# Designing a minibinder for FlgB

The target is the flagellar basal body rod protein FlgB from Chthonomonadetes.

Target sequence: MLDRILEPRALQAAAAALDGLSARHAAIADNIANVNTPGYKRKDVLFEAQLEEALETSSPGSRLPALKPQVVRDTATTLRTDGNNVDIEREAVALAENSIRYEAVTEYVAGFFSNLKQIINGAK

Starting binder: SSEELEKLLKELKKLIDEFESAREELKKAKDKDKEKLFEKLRAILKEIIKIMEKIQKAEKKEKQ

In silico complex, binder last:
């Protein structure tokens, strides 16, 4: 019944993406909260390349490895004389963009679930 | 067994409804409130994946 319709890898990838996006949202929120903190270096979260590689190198029938989003600090740039590199306008845009991506992933997942409910309720 | 499969499918439908409800809340949430909803959605999705794995295992047992 469900084994022919389910894309377990797709749902596992969605779960990993939501983990990464959630970590990134927290990092951006921290950046915004530290816009006036002398010497603060903005945080970023890296996960998309790792997820793409895991999807390309793992067997389709196997469980996707648990990926840990990597939090890094951007130490290469300076915006303010005190060393703080938080650009509040850019961080606000990044936060909104990250939220849109999160919602898009959940919408993708909801499409799978709509099909599952139809199969369960309709028995075909 | 058929009873186990029916119970798992019922639980799956309940979790899917919870996921959709939390998703609607997320659309309305302010950025500060989103972290709790992110955690809720991720937890529900991971539980759904576990239930789906149990359903697949139960179906394979019935076909054997």
């Amino acid at each position: 019944m469900l084994d022919r319709i389910l894309e377990p890898r797709a749902l596992q990838a969605a779960a990993a993406a939501l983990d990464g996006l959630s970590a990134r949202h927290a990092a951006i929120a921290d950046n915004i909260a530290n816009v006036n903190t002398p010497g603060y270096k903005r945080k970023d979260v890296l996960f998309e390349a790792q997820l793409e590689e895991a999807l390309e190198t793992s067997s389709p029938g196997s469980r996707l490895p648990a990926l840990k989003p990597q939090v890094v600090r951007d130490t290469a740039t300076t915006l303010r004389t005190d060393g703080n590199n938080v650009d509040i306008e850019r961080e606000a845009v990044a936060l909104a963009e990250n939220s849109i991506r999160y919602e898009a992933v959940t919408e993708y997942v909801a499409g799978f679930f709509s099909n599952l409910k139809q199969i369960i309720n309709g028995a075909k | 067994s058929s009873e186990e499969l029916e119970k798992l499918l019922k639980e799956l439908k309940k979790l899917i409804d919870e996921f959709e409800s939390a998703r609607e809340e997320l659309k309305k949430a302010k950025d500060k409130d989103k972290e709790k909803l992110f955690e809720k959605l991720r937890a529900i999705l991971k539980e759904i994946i576990k239930i789906m794995e149990k359903i697949q295992k139960a179906e394979k047992k019935e076909k054997q």

Every structure here is a model, and whether a substitution strengthens, weakens or maintains binding is computed rather than measured.

## The faces of the binder's two helices

For the first trial, L26I with K27E, the model predicts impaired binding. On the binder's first helix, Leu26 rests against target Tyr102 and Glu103, and Lys27 grazes Glu103. Neither replacement keeps a steady contact. Isoleucine's branching may spoil the fit, or the new glutamate may be repelled by Glu103.

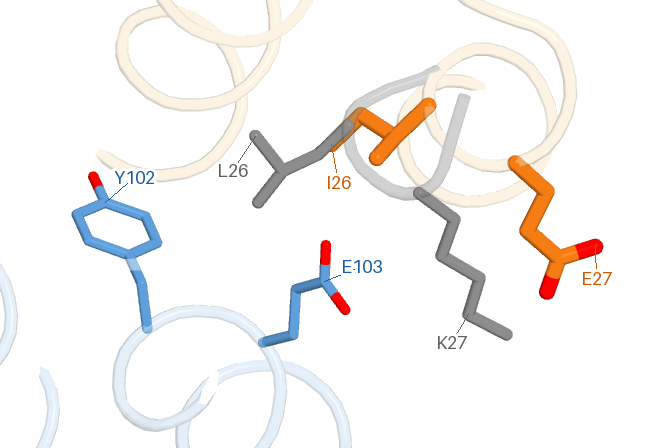
L26I and K27E beside target Tyr102 and Glu103, with old side chains in gray, new ones in orange and target residues in blue. Here and below, any dashes link polar atoms that lie close in one sampled model; the text follows the consensus of the predictions, so the two can differ.

If the binder takes on L41W and L45F, both on its second helix, the complex is expected to be far less stable. Trp41 settles against target Leu18 and Thr106, while Phe45 spreads beyond Ala14 and Ala15 to Leu11, Leu18, Val109 and Phe113. But binder Phe19 and Arg23 lose Thr106, so the extra bulk may be displacing the first helix.

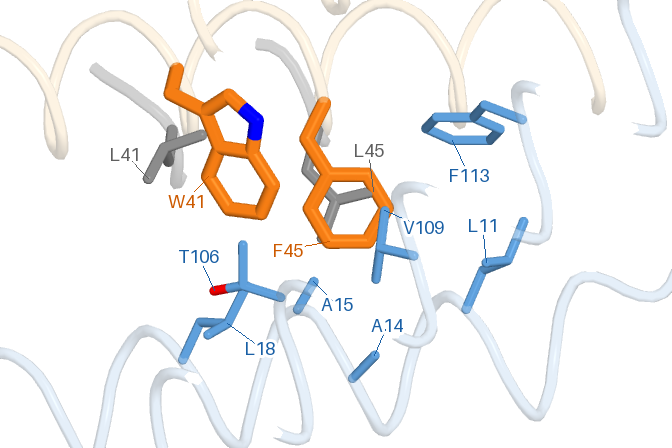
L45F and L41W with target Leu11, Ala14, Ala15, Leu18, Thr106, Val109 and Phe113.

The I16V and F19L variant looks, in the model, like a much worse binder than the starting design. Val16 keeps isoleucine's partners, target Phe113 and Lys117. Leu19, however, reaches only Val109, where phenylalanine also covered Thr106 and Phe113. Trimming both side chains probably leaves this largely nonpolar surface less well covered.

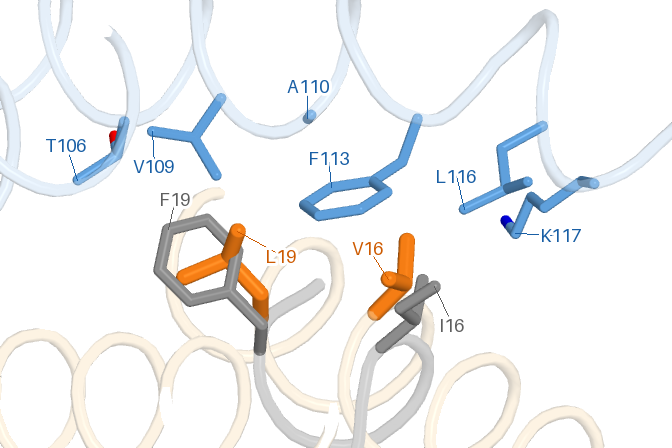
F19L and I16V with target Thr106, Val109, Phe113 and Lys117.

Pairing E35D with L45H gives weaker predicted binding. Asp35 hydrogen-bonds to target His25, which glutamate only brushed. His45 retains Ala14 and Ala15, adds Val109 and Phe113, and bonds to the Leu11 backbone. Those gains may not repay the cost of placing a polar ring among hydrophobic side chains.

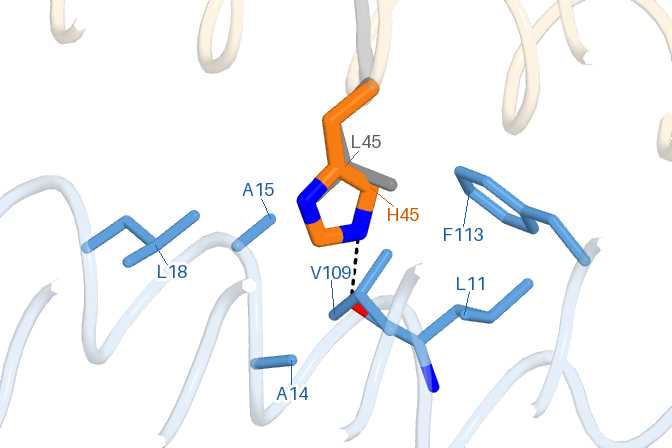
L45H among target Leu11, Ala14, Ala15, Val109 and Phe113.

## Around target Thr106 and Phe113

With F19Y and D31K, the complex is predicted to be more stable. Tyr19 preserves the ring's contacts with target Thr106, Val109 and Phe113, adds Ala110, and hydrogen-bonds to the Thr106 backbone. Lys31 gives up aspartate's contact with target Leu95 and finds no steady partner. The new bond is an appealing explanation, but either substitution could be responsible. Both are carried forward into the working design.

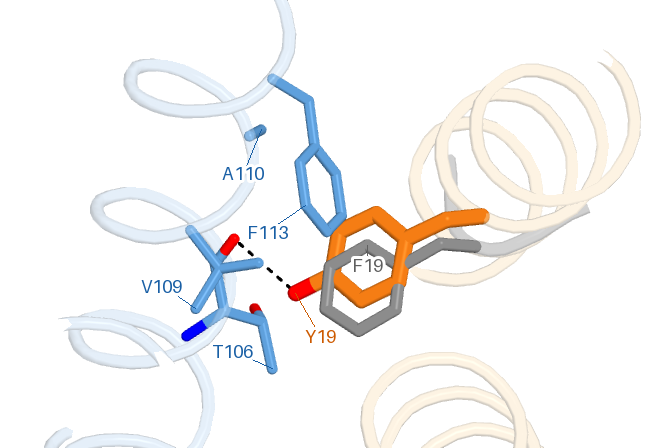
F19Y against target Thr106, Val109, Ala110 and Phe113.

Combining I16V with Y19L yields what looks computationally like a far worse binder than the working design. Val16 loses target Leu116, which isoleucine now reaches, and Leu19 touches only Phe113, with no hydroxyl to bond to Thr106. As before, the smaller pair appears to cover this stretch poorly.

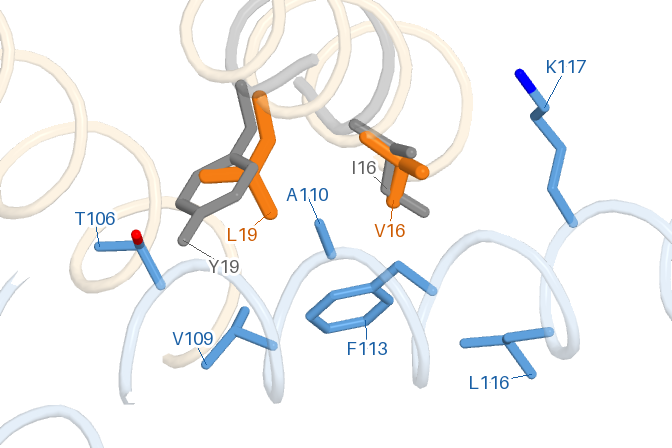
Y19L and I16V with target Thr106, Val109, Ala110, Phe113, Leu116 and Lys117.

The model reports impaired binding for I16Q with K63E. Polar Gln16 holds on to target Phe113 but lets go of Leu116 and Lys117. Near the binder's C-terminus, reversing the charge of Lys63 removes its salt bridge to target Asp3. Either loss could matter.

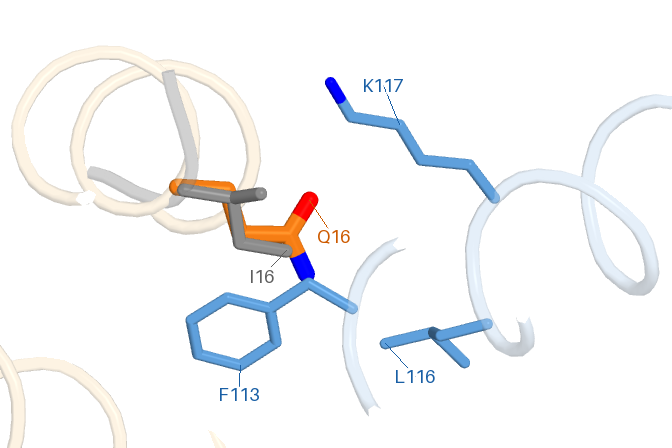
I16Q beside target Phe113, Leu116 and Lys117.

## Position 41 and the target's N-terminal end

Should the binder acquire L41S and E59V, the modelled complex becomes less stable. Val59 lies against target Asp3, removing a close approach between negative charges. Little Ser41, though, loses leucine's contact with Thr106, and binder Tyr19 loses its bond to that same residue. Leu41 may help hold this area together.

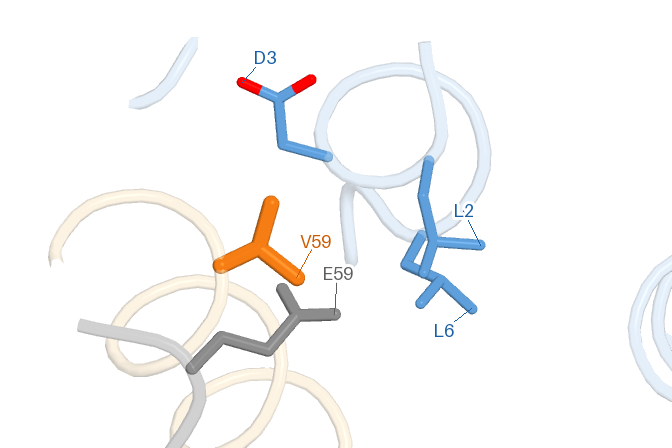
E59V near target Leu2, Asp3 and Leu6.

The L41Q and Q56I variant comes out as a worse predicted binder. Ile56 trades a hydrogen bond to the target's Leu6 backbone for contacts with Asp3, Leu6 and Pro8. Gln41 only skims Tyr102 and Thr106, and binder Tyr19 again detaches from Thr106, hinting that a polar residue at 41 unsettles its surroundings.

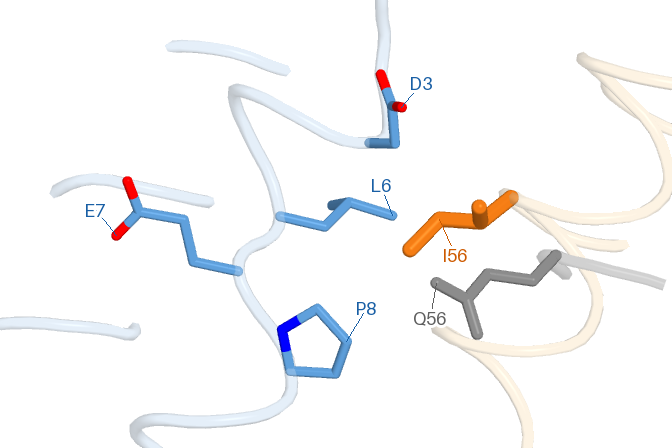
Q56I with target Asp3, Leu6, Glu7 and Pro8.

## Both helices along the target's surface

For Y19D with K46Y, computed binding is about unchanged. The binder's new Asp19 keeps only target Phe113. On the other helix, Tyr46 replaces lysine's salt bridge to the target's Asp19 with a hydrogen bond, and lies against that residue and Ala15. This might offset the lost ring at 19, though the contacts don't settle it. The working design stays as it is.

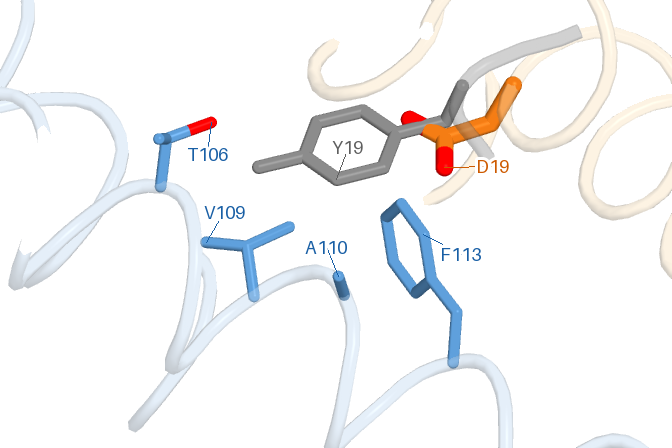
Y19D with target Thr106, Val109, Ala110 and Phe113.

Given K13W and L41N, the complex is expected to be much less stable. Trp13 still meets target Ile120 but drops lysine's hydrogen bond to Asn121. Asn41 bonds to Tyr102 instead of leaning on Thr106, and binder Tyr19 loses its backbone bond, echoing the other polar replacements at 41.

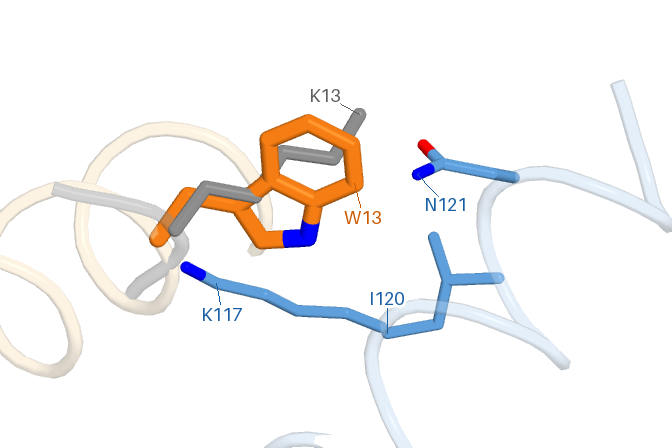
K13W near target Lys117, Ile120 and Asn121.

The variant carrying L41F and E59D looks far worse than the working design in the prediction. Phe41 touches target Tyr102 as well as Thr106, while Asp59 picks up Leu2 but remains close to the like-charged Asp3. Binder Ile16 loses Leu116. The contacts don't readily explain so large a drop, though leucine may simply fit position 41 better than a ring.

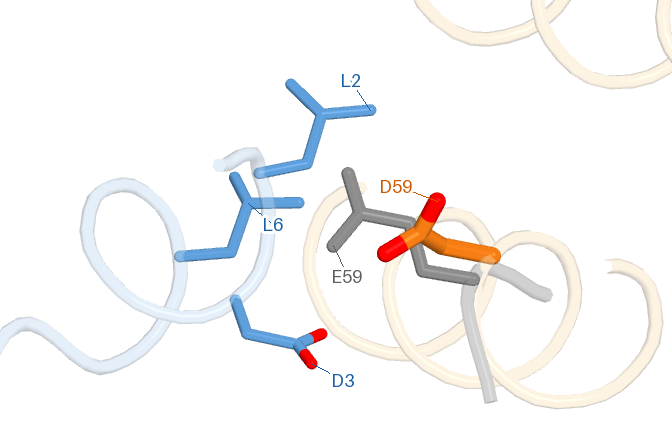
E59D near target Leu2, Asp3 and Leu6.

Modelling Y19V with E59Q gives sharply impaired binding. Gln59 removes the repulsion with target Asp3 but makes only glancing contacts. Val19 retains just Phe113, and binder Arg23 also loses Thr106. Uncovering that patch may contribute, but aspartate at 19 lost the same contacts in a neutral trial, so it cannot be the whole story.

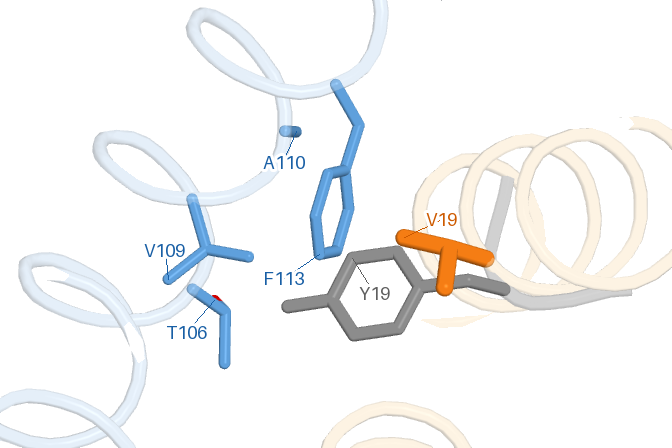
Y19V with target Thr106, Val109, Ala110 and Phe113.

## From target Glu103 out to the edges

Once R23E and F38W are introduced, the predicted complex is more stable. Glu23 hydrogen-bonds to target Thr106, as arginine did, but no longer touches Glu107. Trp38 keeps phenylalanine's contacts with Ser99, Tyr102 and Glu103, extends to His25, and gains a hydrogen bond to Glu103. The larger indole, with its NH donor, plausibly suits this partly polar patch, though its share of the gain is unknown. Both substitutions join the working design.

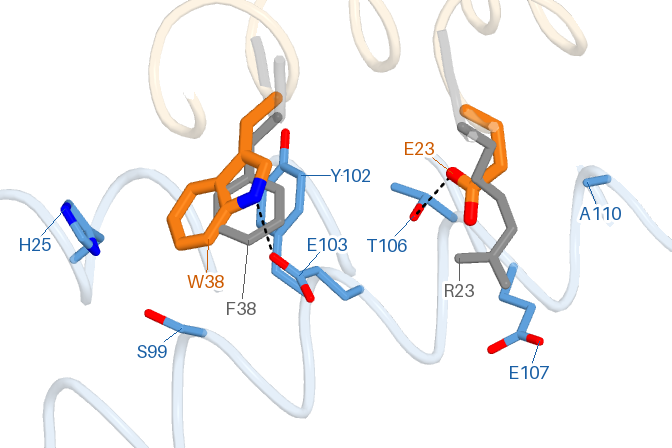
F38W and R23E with target His25, Ser99, Tyr102, Glu103, Thr106 and Glu107.

The Y19F and E59I variant is predicted to bind neither better nor worse, and is not kept. Phe19 touches the same target residues as tyrosine, without the hydrogen bond. Ile59 meets Leu2 and Asp3, where glutamate now has no steady partner. Either the hydroxyl matters little or Ile59 makes up for it.

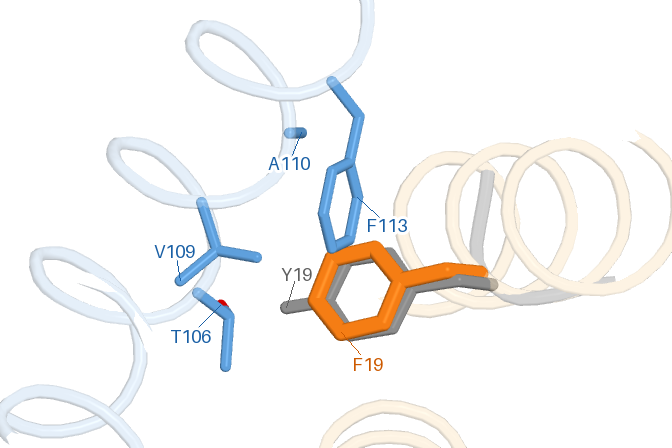
Y19F against target Thr106, Val109, Ala110 and Phe113.

The calculation for L26F with M52L shows severely impaired binding. Phe26 touches target Glu103, just as leucine did, but binder Trp38 loses its hydrogen bond there. Leu52 keeps Leu6 and Pro8 while falling short of Leu11. Crowding near Glu103 and the loss of methionine's flexible reach are both plausible causes.

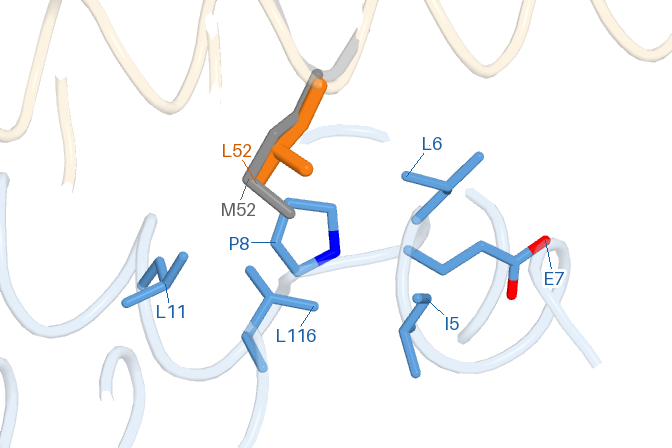
M52L with target Leu6, Pro8 and Leu11.

With E20L and W38F in place, the complex should be about as stable as before, according to the model. Leu20 exchanges a salt bridge to target Lys117 for contact with Ala110. Phe38 gives up His25 and the bond to Glu103, but keeps Ser99, Tyr102 and its contact with Glu103. Tryptophan thus seems dispensable in this combination, though the working design retains it.

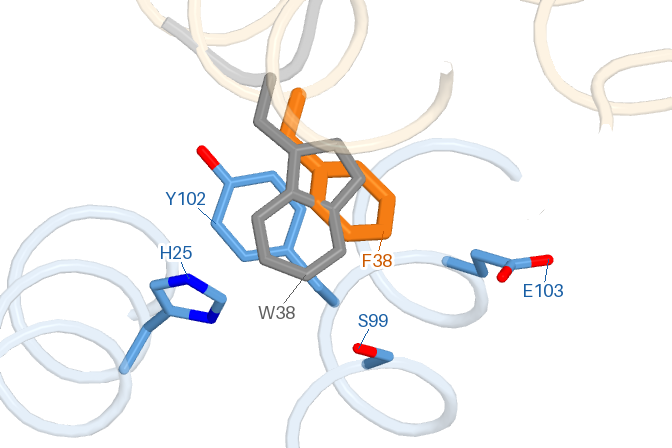
W38F with target His25, Ser99, Tyr102 and Glu103.

The L45R and E53W variant looks like a weaker binder in the model. Arg45 abandons target Leu11, Ala14, Ala15 and Val109 for Leu18, probably a poor trade of a snug nonpolar side chain for a charged one. Trp53 spreads over Pro8, Arg9 and the stretch from Gly61 to Arg63, but sacrifices a hydrogen bond to Gln12 and a salt bridge to Arg63.

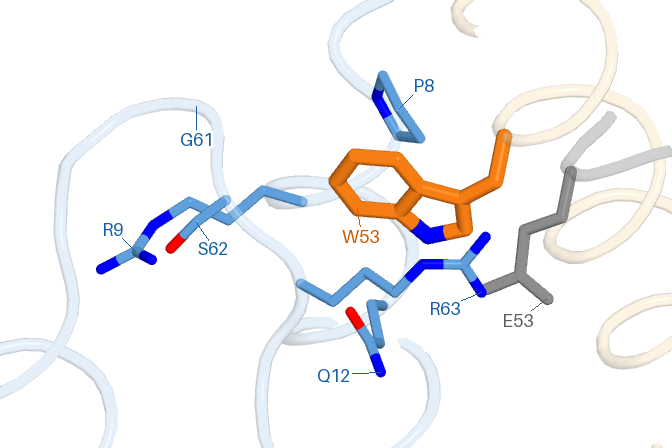
E53W with target Pro8, Arg9, Gln12, Gly61, Ser62 and Arg63.

Predicted binding is essentially unaltered by Y19N with I48E, and neither is adopted. Asn19 merely brushes target Ala110, while Glu48 touches Phe113 as isoleucine did. Binder Leu9 and Leu12 gain contacts with Ile120 and Phe113, respectively, but the contacts do not clearly explain why losing the tyrosine is tolerated.

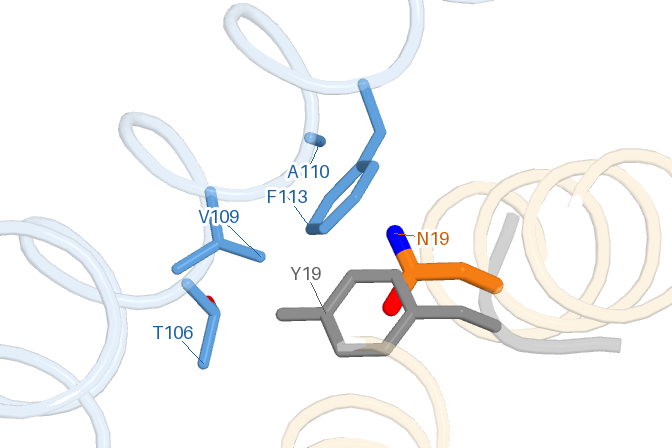
Y19N with target Thr106, Val109, Ala110 and Phe113.

## The whole interface

The best design overall carries F19Y, R23E, D31K and F38W. It is predicted to bind better than the starting design, and its interface is modelled with confidence.

Final binder: SSEELEKLLKELKKLIDEYESAEEELKKAKKKDKEKLWEKLRAILKEIIKIMEKIQKAEKKEKQ

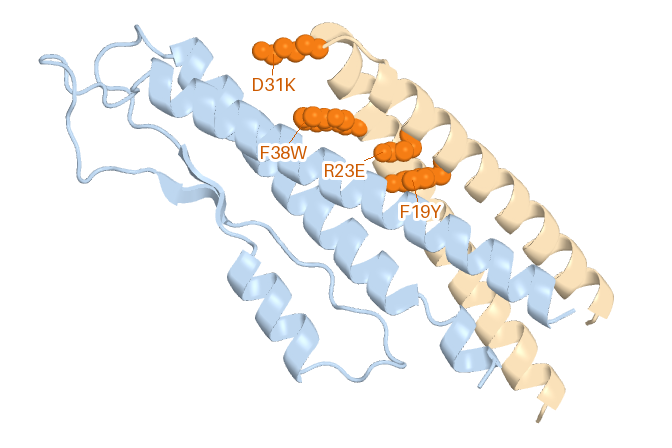
The final complex, with the target in pale blue, the binder in pale orange and the side chains that differ from the start as orange spheres.

Substitutions always came in pairs, so preferences at single positions are inferences. On the binder's first helix, the predictions favor isoleucine at 16, against target Phe113 and Lys117, and leucine at 26, beside Glu103. Position 19 covers the target from Thr106 to Phe113 with tyrosine or phenylalanine. Variants with leucine or valine there fare much worse, yet those with aspartate or asparagine hold level, so a ring is not a strict requirement. Glu23 supplies a hydrogen bond to Thr106.

On the second helix, the predictions favor an aromatic residue at 38 against target Tyr102 and Glu103, and leucines at 41 and 45, facing Thr106 and the patch around Ala14. Binder Met52 reaches target Leu6, Pro8 and Leu11. Salt bridges complete the interface: binder Glu20 pairs with target Lys117, Lys34 with Glu103, Arg42 and Lys46 with Asp19, and Glu53 with Arg63.

The changes to avoid, by these predictions, are smaller or polar residues at 16, and rings, polar groups or charges in place of the leucines at 41 and 45. On this surface, a side chain that touches more of the target is often part of a weaker predicted binder.